The starting design is a nanobody modelled against a DUF1330 domain-containing protein from Rhodospirillales. It rests mainly on its CDR3 loop, which lies across the target's helices and strands.

Target sequence: MSAYMIFDVRRGDDRDAMKPYGEKVMSTLEPYGGKIIAASDDVVVREGDWDFDRILIVEFPSMEAAQAWYDSPEYQEILPIRLKANSDQMVIVDGLSAD

Starting nanobody: QVQLVESGGGLVQAGGSLRLSCAASGRTSSLFAMGWFRQAQGKEREFVATILRLNGKTYYTNSVKGRFTISRDDATNTVYLQMNSLKPEDTAIYYCAAQVDYWYSDPEEASDFSYWGQGTQVTVSS

Here is the predicted structure of the unmutated complex.
Amino acid sequence: MSAYMIFDVRRGDDRDAMKPYGEKVMSTLEPYGGKIIAASDDVVVREGDWDFDRILIVEFPSMEAAQAWYDSPEYQEILPIRLKANSDQMVIVDGLSAD
Amino acid sequence: QVQLVESGGGLVQAGGSLRLSCAASGRTSSLFAMGWFRQAQGKEREFVATILRLNGKTYYTNSVKGRFTISRDDATNTVYLQMNSLKPEDTAIYYCAAQVDYWYSDPEEASDFSYWGQGTQVTVSS
């Protein structure tokens, strides 16, 4: 059963602070099967008072894989860069099986 | 770790066409976008066009819309810029550039491009 990370980008004031994170994050996802399936500034708000900039959706093969990625030494090395510079929000949700 | 090589520049009369090519090599699977910037003599480098790798979405500066088309060939990791209806003001060095940051990069912002080619000259005579 796949799991989905939904990432709501909330940039801070220093655009360059995030460059090292942005250059490395993809390589941290690959060993855990993380695959970007959406990455878009074209968020259409149909209802509600949402103020989105960019939304990413990453598919993992399981919730266990997604959590292992987040806790991985490789990701944990770059995570402080993002937490210091930005106020991004992220959740991981279980997917539904077709069977 | 990514190398970009442009080709296809040259001299052309106003109203003519050119097709620029940019071949990427190295760790190309990490690329988010590839695009073109240009720099006329005495001016700042300006955005021309970008194409995203995942969904093929394109971005153009207003002065080239309807005249230039960016496209890609994933099999060869090559991006093309078809430039039609060329004008003397299109004269510039054209640079291929690539982004690797899916999260925070702006497809039109030069400082968000990590890799750059050496440039190819396009000259449009009247």

Numbering runs sequentially along each chain, not by an antibody scheme. In CDR3, the binder's Trp103 packs against the target's Phe7, Val25, Leu29 and Leu56, while the backbone from position 102 to 105 makes hydrogen bonds to target Arg54. In CDR2, the binder's Lys57 forms a salt bridge with target Asp42. All structures and binding changes here are computed, and none is confirmed by measurement.

The first candidate changes valine 100 to isoleucine, tyrosine 102 to histidine and tyrosine 104 to isoleucine. Val100 touches target Glu23, and Tyr102 lies on target Met26 and Ile36. Tyr104 packs on target Val9, Met18 and Tyr21 and hydrogen-bonds to Asp88. How should this candidate rank against the starting design?

Result: Above it in predicted binding, so it becomes the current lead. Positions 100 and 102 keep their partners. Ile104 packs on target Arg11, Arg15 and Met18, its backbone bonding to both arginines, and the binder's Trp103 gains target Val9, Met18 and Arg82. The smaller residue at 104 may let the tryptophan settle in, though no substitution can be credited separately.

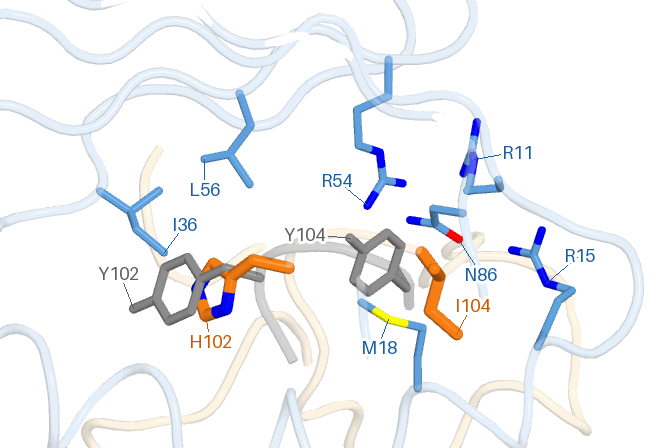
Tyrosine 104 to isoleucine and tyrosine 102 to histidine near target Arg11, Arg15, Met18 and Ile36, with old side chains gray, new ones orange and target residues blue. Only one of the repeated predictions is pictured each time, with dashes for its possible hydrogen bonds; the discussion ignores those that don't recur across predictions.

Next, isoleucine 104 goes to histidine, serine 111 to threonine and aspartate 112 to tryptophan. Ile104 has the contacts just described, Ser111 grazes target Asp16 and Lys19, and Asp112 pairs with target Arg15. Does this combination help or hurt?

Result: It is predicted to hurt. His104 lacks the backbone bonds and the packing on target Met18. Thr111 bonds to target Lys19 through its backbone, and Trp112 lies on target Arg15 and Lys19 without a salt bridge. The losses at 104 and 112 could each contribute.

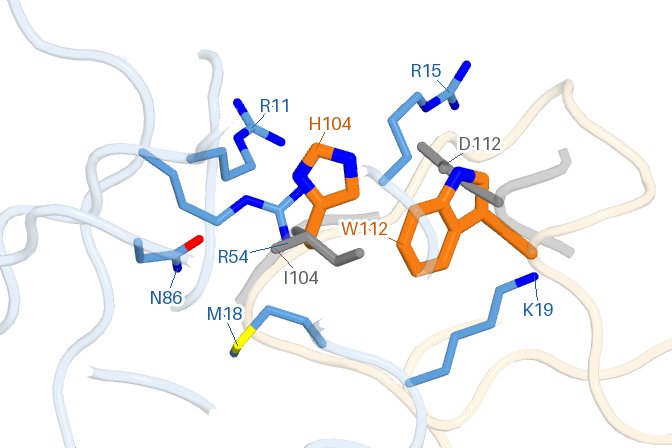
Isoleucine 104 to histidine and aspartate 112 to tryptophan near target Arg11, Arg15, Met18 and Lys19.

In CDR1, the binder's Ser30 rests on target Met26. How would changing serine 30 to tyrosine alter the interaction?

Result: It would strengthen it, by prediction, and this candidate becomes the current lead. Tyr30 packs on target Met26 and Ser27 and hydrogen-bonds to target Glu30, although the binder's Ile100 leaves target Glu23. The ring probably covers more of the helix while carrying its hydroxyl within reach of the glutamate.

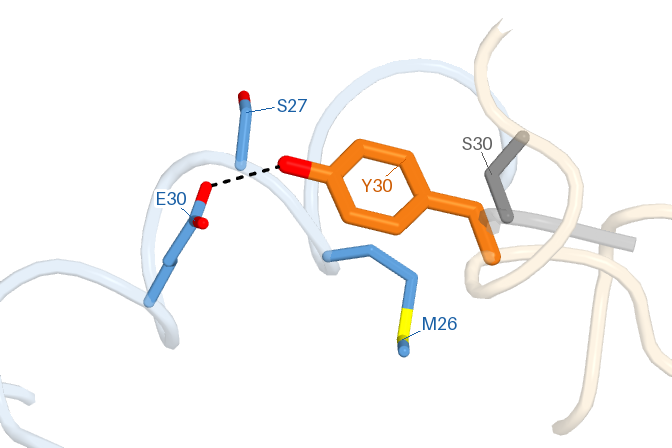
Serine 30 to tyrosine beside target Met26, Ser27 and Glu30.

The binder's Glu109, in CDR3, has no lasting contact with the target. Would changing glutamate 109 to aspartate make it bind less well than the current lead?

Result: No, it is expected to bind about as well, and the lead stands. Asp109 also stays clear of the target and keeps the same charge.

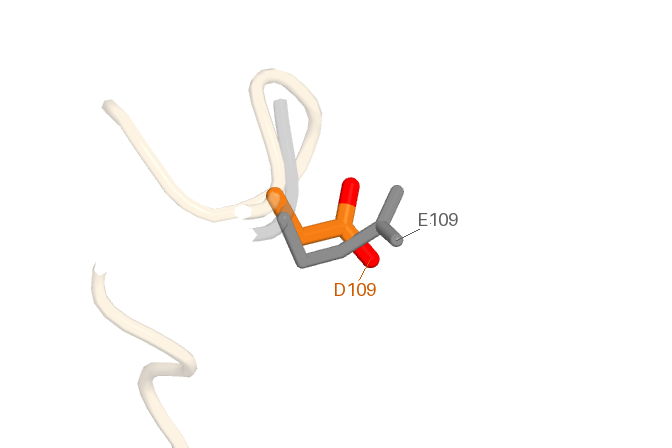
Glutamate 109 to aspartate, with no target residue close enough to draw.

Another candidate takes phenylalanine 32 to leucine, tryptophan 103 to leucine, isoleucine 104 to serine and serine 105 to glycine. Phe32 only brushes target Ala39 and Arg54, while Trp103 fills a largely hydrophobic pocket that includes target Phe7, Tyr21 and Leu56. Ile104 packs on target Arg11 and Met18, and the Ser105 backbone bonds to target Arg54. Does this set favour binding or disfavour it?

Result: It strongly disfavours predicted binding. No reliable binding arrangement emerges, so new contacts cannot be described. An underfilled pocket and a floppier loop are plausible causes, but neither is tested separately.

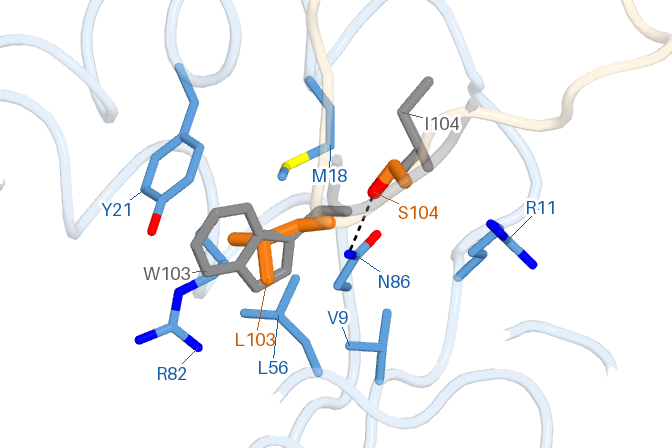
Tryptophan 103 to leucine and isoleucine 104 to serine among target Val9, Met18, Tyr21, Leu56 and Arg82.

The binder's Ser111 makes only glancing contact with target Lys19. Can you say whether changing serine 111 to phenylalanine makes the binder attach better?

Result: No, it is predicted to attach far less well. Phe111 packs on target Asp16 and Lys19 and makes a backbone bond to the lysine. The added contacts do not explain the drop, but a bulky nonpolar ring may suit this charged surface poorly.

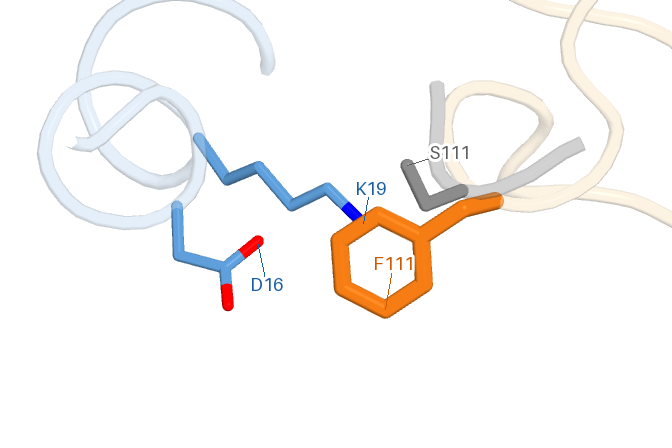
Serine 111 to phenylalanine beside target Asp16 and Lys19.

Now tyrosine 30 goes to asparagine, serine 105 to glutamate, serine 111 to aspartate and aspartate 112 to valine. Tyr30 engages target Met26, Ser27 and Glu30, and the other three meet target Arg54, Lys19 and Arg15, respectively. Where should this candidate rank against the current lead?

Result: About level in predicted binding, so it is not kept. Asn30 bonds to the backbone of target Glu23, and Glu105 pairs with target Arg54 but nears the like-charged Asp41. Asp111 and Val112 pack on target Arg15, whose salt bridge passes to the binder's Asp106. These gains may offset the lost tyrosine contacts and a lost salt bridge between binder Arg27 and target Glu30.

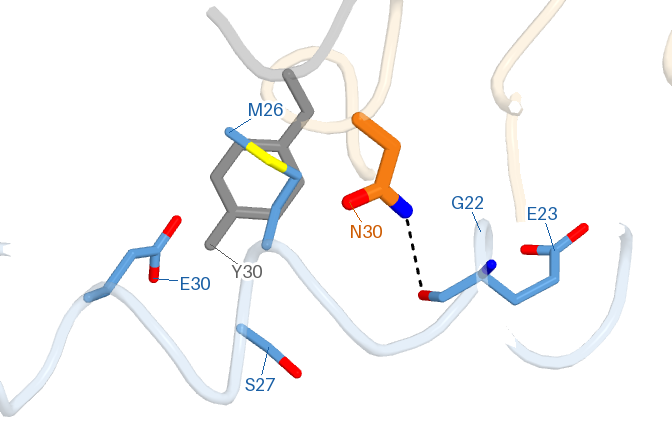
Tyrosine 30 to asparagine near target Glu23, Met26, Ser27 and Glu30.

The binder's Ser105 bonds to target Arg54 through its backbone. Does changing serine 105 to alanine help or hurt?

Result: Neither, by prediction, and the lead is unchanged. Ala105 makes the same bond, which suggests that the serine hydroxyl is dispensable.

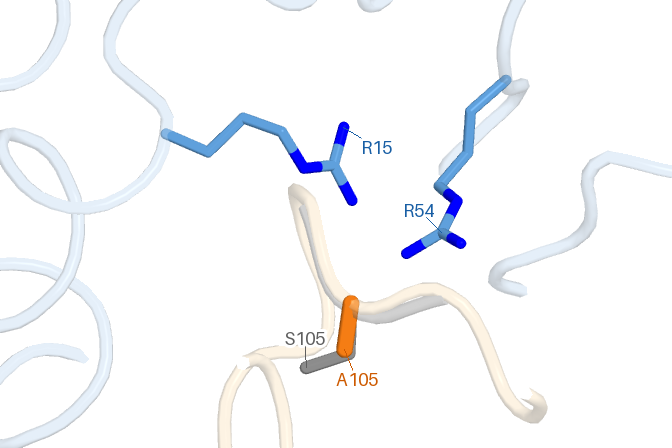
Serine 105 to alanine near target Arg15 and Arg54.

The next substitutions are serine 105 to aspartate, serine 111 to arginine and aspartate 112 to alanine. The old residues bond to target Arg54, skim Lys19 and pair with Arg15, respectively. How would these changes affect the interaction?

Result: They would weaken it greatly in the model. Asp105 pairs with target Arg54 but sits near Asp41, Arg111 pairs with target Asp16, and Ala112 loses contact. The binder's Asp106 again takes up target Arg15, but Ile104 loses its backbone bond to that residue and its packing on target Arg11. The new salt bridges may come at the expense of the loop's fit.

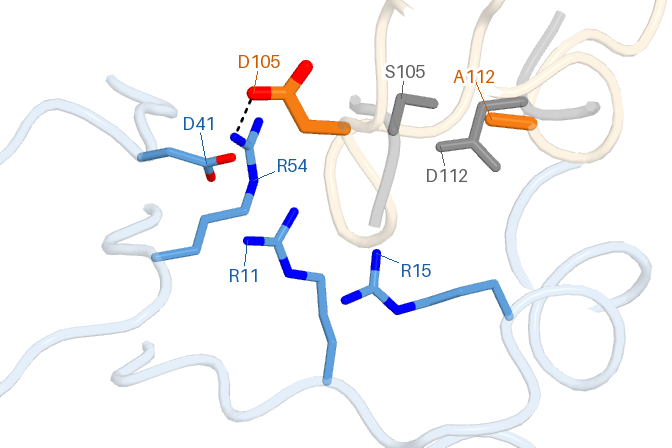
Serine 105 to aspartate and aspartate 112 to alanine near target Arg11, Arg15, Asp41 and Arg54.

Consider serine 29 to threonine, tyrosine 30 to leucine and serine 105 to arginine. Ser29 lightly touches target Met26, Tyr30 packs on that helix and bonds to target Glu30, and Ser105 bonds to target Arg54. Would this candidate bind less well than the current lead?

Result: Yes, far less well by prediction, with no dependable model of the complex. Leucine cannot make the tyrosine's hydrogen bond, and Arg105 would bring positive charge near target Arg54. Either might contribute.

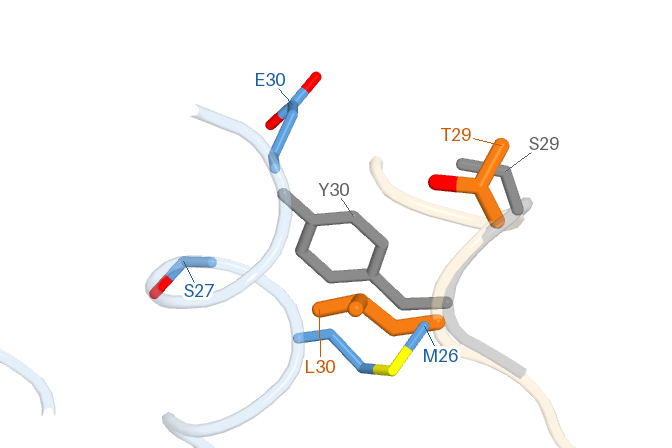
Tyrosine 30 to leucine and serine 29 to threonine, laid onto the earlier design's pose near target Met26, Ser27 and Glu30.

A further candidate combines asparagine 55 to aspartate, serine 105 to alanine and glutamate 109 to aspartate. Of the old residues, only Ser105 holds the target, through its backbone bond to Arg54. Does the combination favour binding or disfavour it?

Result: Neither, it seems, as predicted binding is about the same and the lead stays. Ala105 keeps the bond, and neither aspartate engages the target.

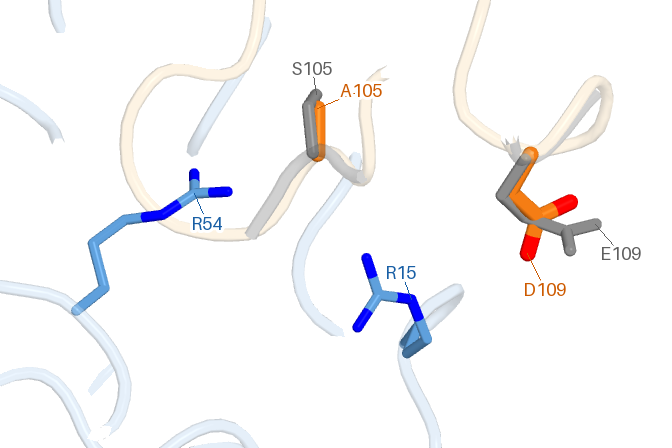
Serine 105 to alanine and glutamate 109 to aspartate, with target Arg15 and Arg54.

The binder's Asn55, in CDR2, has no stable partner on the target. Does changing asparagine 55 to aspartate on its own make the binder attach better?

Result: No, it is expected to attach about as before, and it is not kept. Asp55 finds no partner for its new charge.

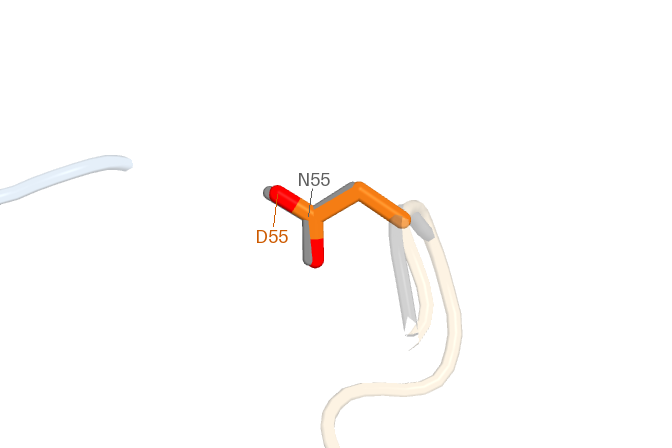
Asparagine 55 to aspartate, with no target residue near enough to show.

The binder's Ile104 packs on target Arg11 and Met18, with backbone bonds to Arg11 and Arg15. With isoleucine 104 changed to tryptophan, how should the candidate rank?

Result: Below the current lead in predicted binding. Trp104 spreads over target Arg11, Gly12, Asp14, Arg15, Met18 and Asn86, but both backbone bonds disappear. The large ring probably shifts the loop, and broader contact does not compensate.

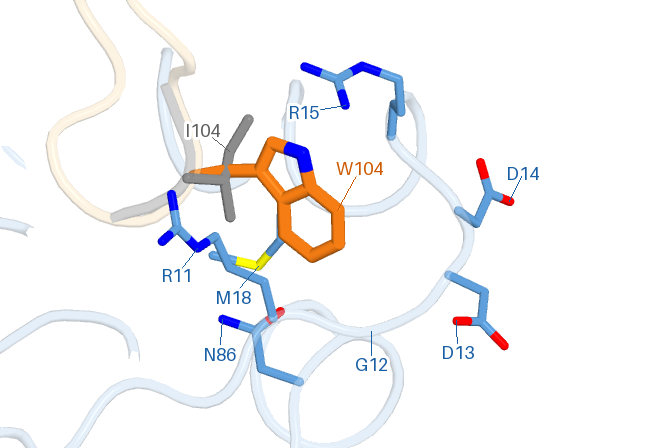
Isoleucine 104 to tryptophan among target Arg11, Gly12, Asp14, Arg15, Met18 and Asn86.

Here asparagine 55 goes to aspartate, serine 105 to alanine, glutamate 109 to aspartate and alanine 110 to glutamate. Ser105 bonds to target Arg54, while the others make no sustained contact. Does this set help or hurt?

Result: It is predicted to help, and all four substitutions enter the current lead. Ala105 keeps its bond and the binder's Ile100 regains target Glu23, but positions 55, 109 and 110 remain out of contact. Since the first three substitutions together were neutral, Glu110 appears to make the difference in this background. The contacts do not show why, though longer-range attraction to target Arg15 and Lys19 is possible.

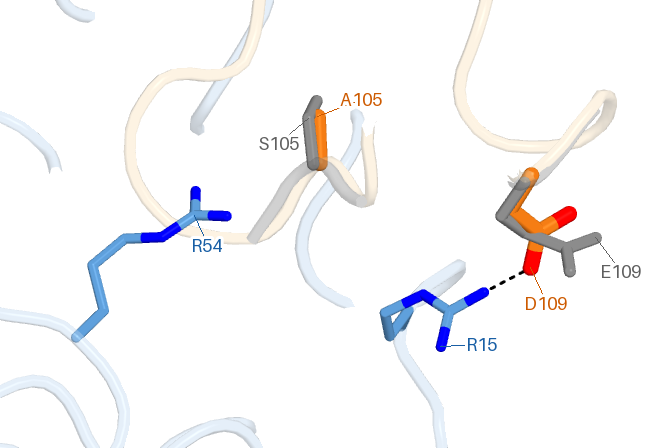
Serine 105 to alanine and glutamate 109 to aspartate near target Arg15 and Arg54.

The binder's Ala33, in CDR1, makes no regular contact with the target. How would changing alanine 33 to glycine affect the interaction?

Result: It likely wouldn't change predicted binding, and the lead remains. Gly33 stays out of contact, and the binder's neighbouring Phe32 now packs on target Arg54 without evident benefit.

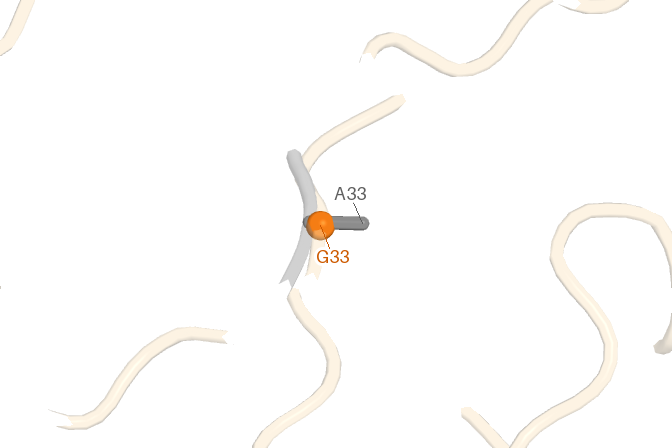
Alanine 33 to glycine, with no target residue within drawing range.

Take lysine 57 to arginine, histidine 102 to tryptophan and isoleucine 104 to tyrosine. Lys57 pairs with target Asp42, His102 packs on target Met26, Ile36 and Ala39, and Ile104 lies against target Arg11, Arg15 and Met18. Would this candidate bind less well than the current lead?

Result: Yes, it is predicted to bind far less well. Arg57 touches target Asp42 without the salt bridge, and Trp102 keeps the histidine's contacts. Tyr104 reaches target Val9, Met18, Tyr21 and Arg82 and bonds to Asn86 and Asp88, while the binder's Trp103 loses target Met18 and Arg82. The two rings may compete for space, though the other substitutions could share the cost.

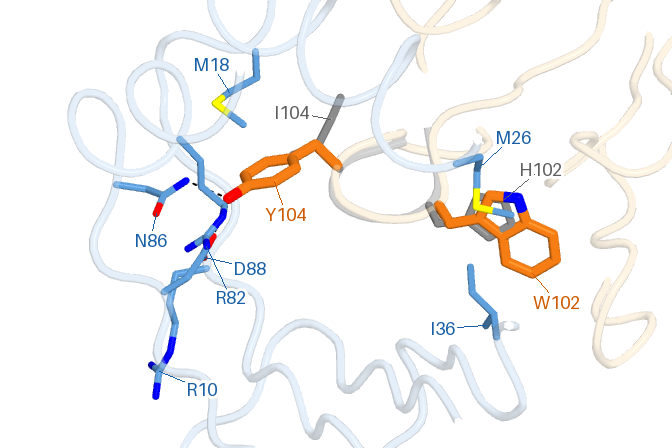
Isoleucine 104 to tyrosine and histidine 102 to tryptophan among target Met18, Met26, Ile36, Arg82, Asn86 and Asp88.

The best design overall is the lead carrying Tyr30, Asp55, Ile100, His102, Ile104, Ala105, Asp109 and Glu110. It is predicted to bind far better than the starting nanobody, with a confidently modelled interface.

Final sequence: QVQLVESGGGLVQAGGSLRLSCAASGRTSYLFAMGWFRQAQGKEREFVATILRLDGKTYYTNSVKGRFTISRDDATNTVYLQMNSLKPEDTAIYYCAAQIDHWIADPEDESDFSYWGQGTQVTVSS

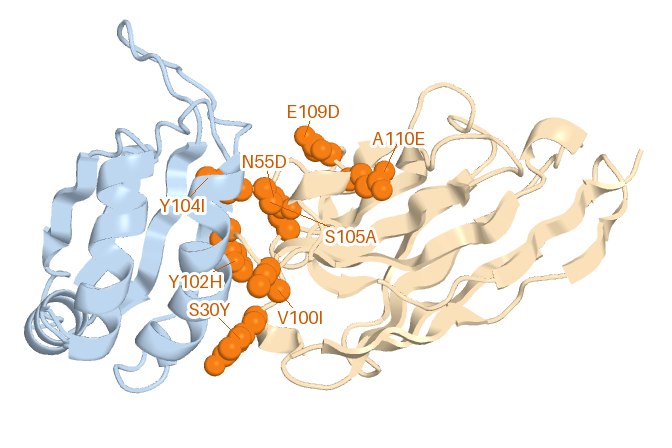
The final complex, with the target pale blue, the binder pale orange and the side chains that differ from the start as orange spheres.

For this target, the predictions favour a CDR3 centred on a large aromatic residue, Trp103, in the pocket formed by target Phe7, Val9, Met18, Tyr21, Val25, Ile36, Leu56 and Arg82. Beside it, they favour a compact hydrophobic residue such as isoleucine at 104, and histidine serves at 102 against target Met26 and Ile36. Binder positions 102, 103 and 105 hold target Arg54 through their backbones, so a small serine or alanine suffices at 105.

Around this core, the predictions favour tyrosine at binder position 30, reaching target Met26, Ser27 and Glu30. The best design also keeps Leu54 on target Ile36 and Ala38, Lys57 paired with target Asp42, and Asp112 paired with target Arg15, with an acidic residue at 110 apparently helping indirectly. The clearest things to avoid are tryptophan at 104 and phenylalanine at 111, both of which add contacts yet weaken predicted binding.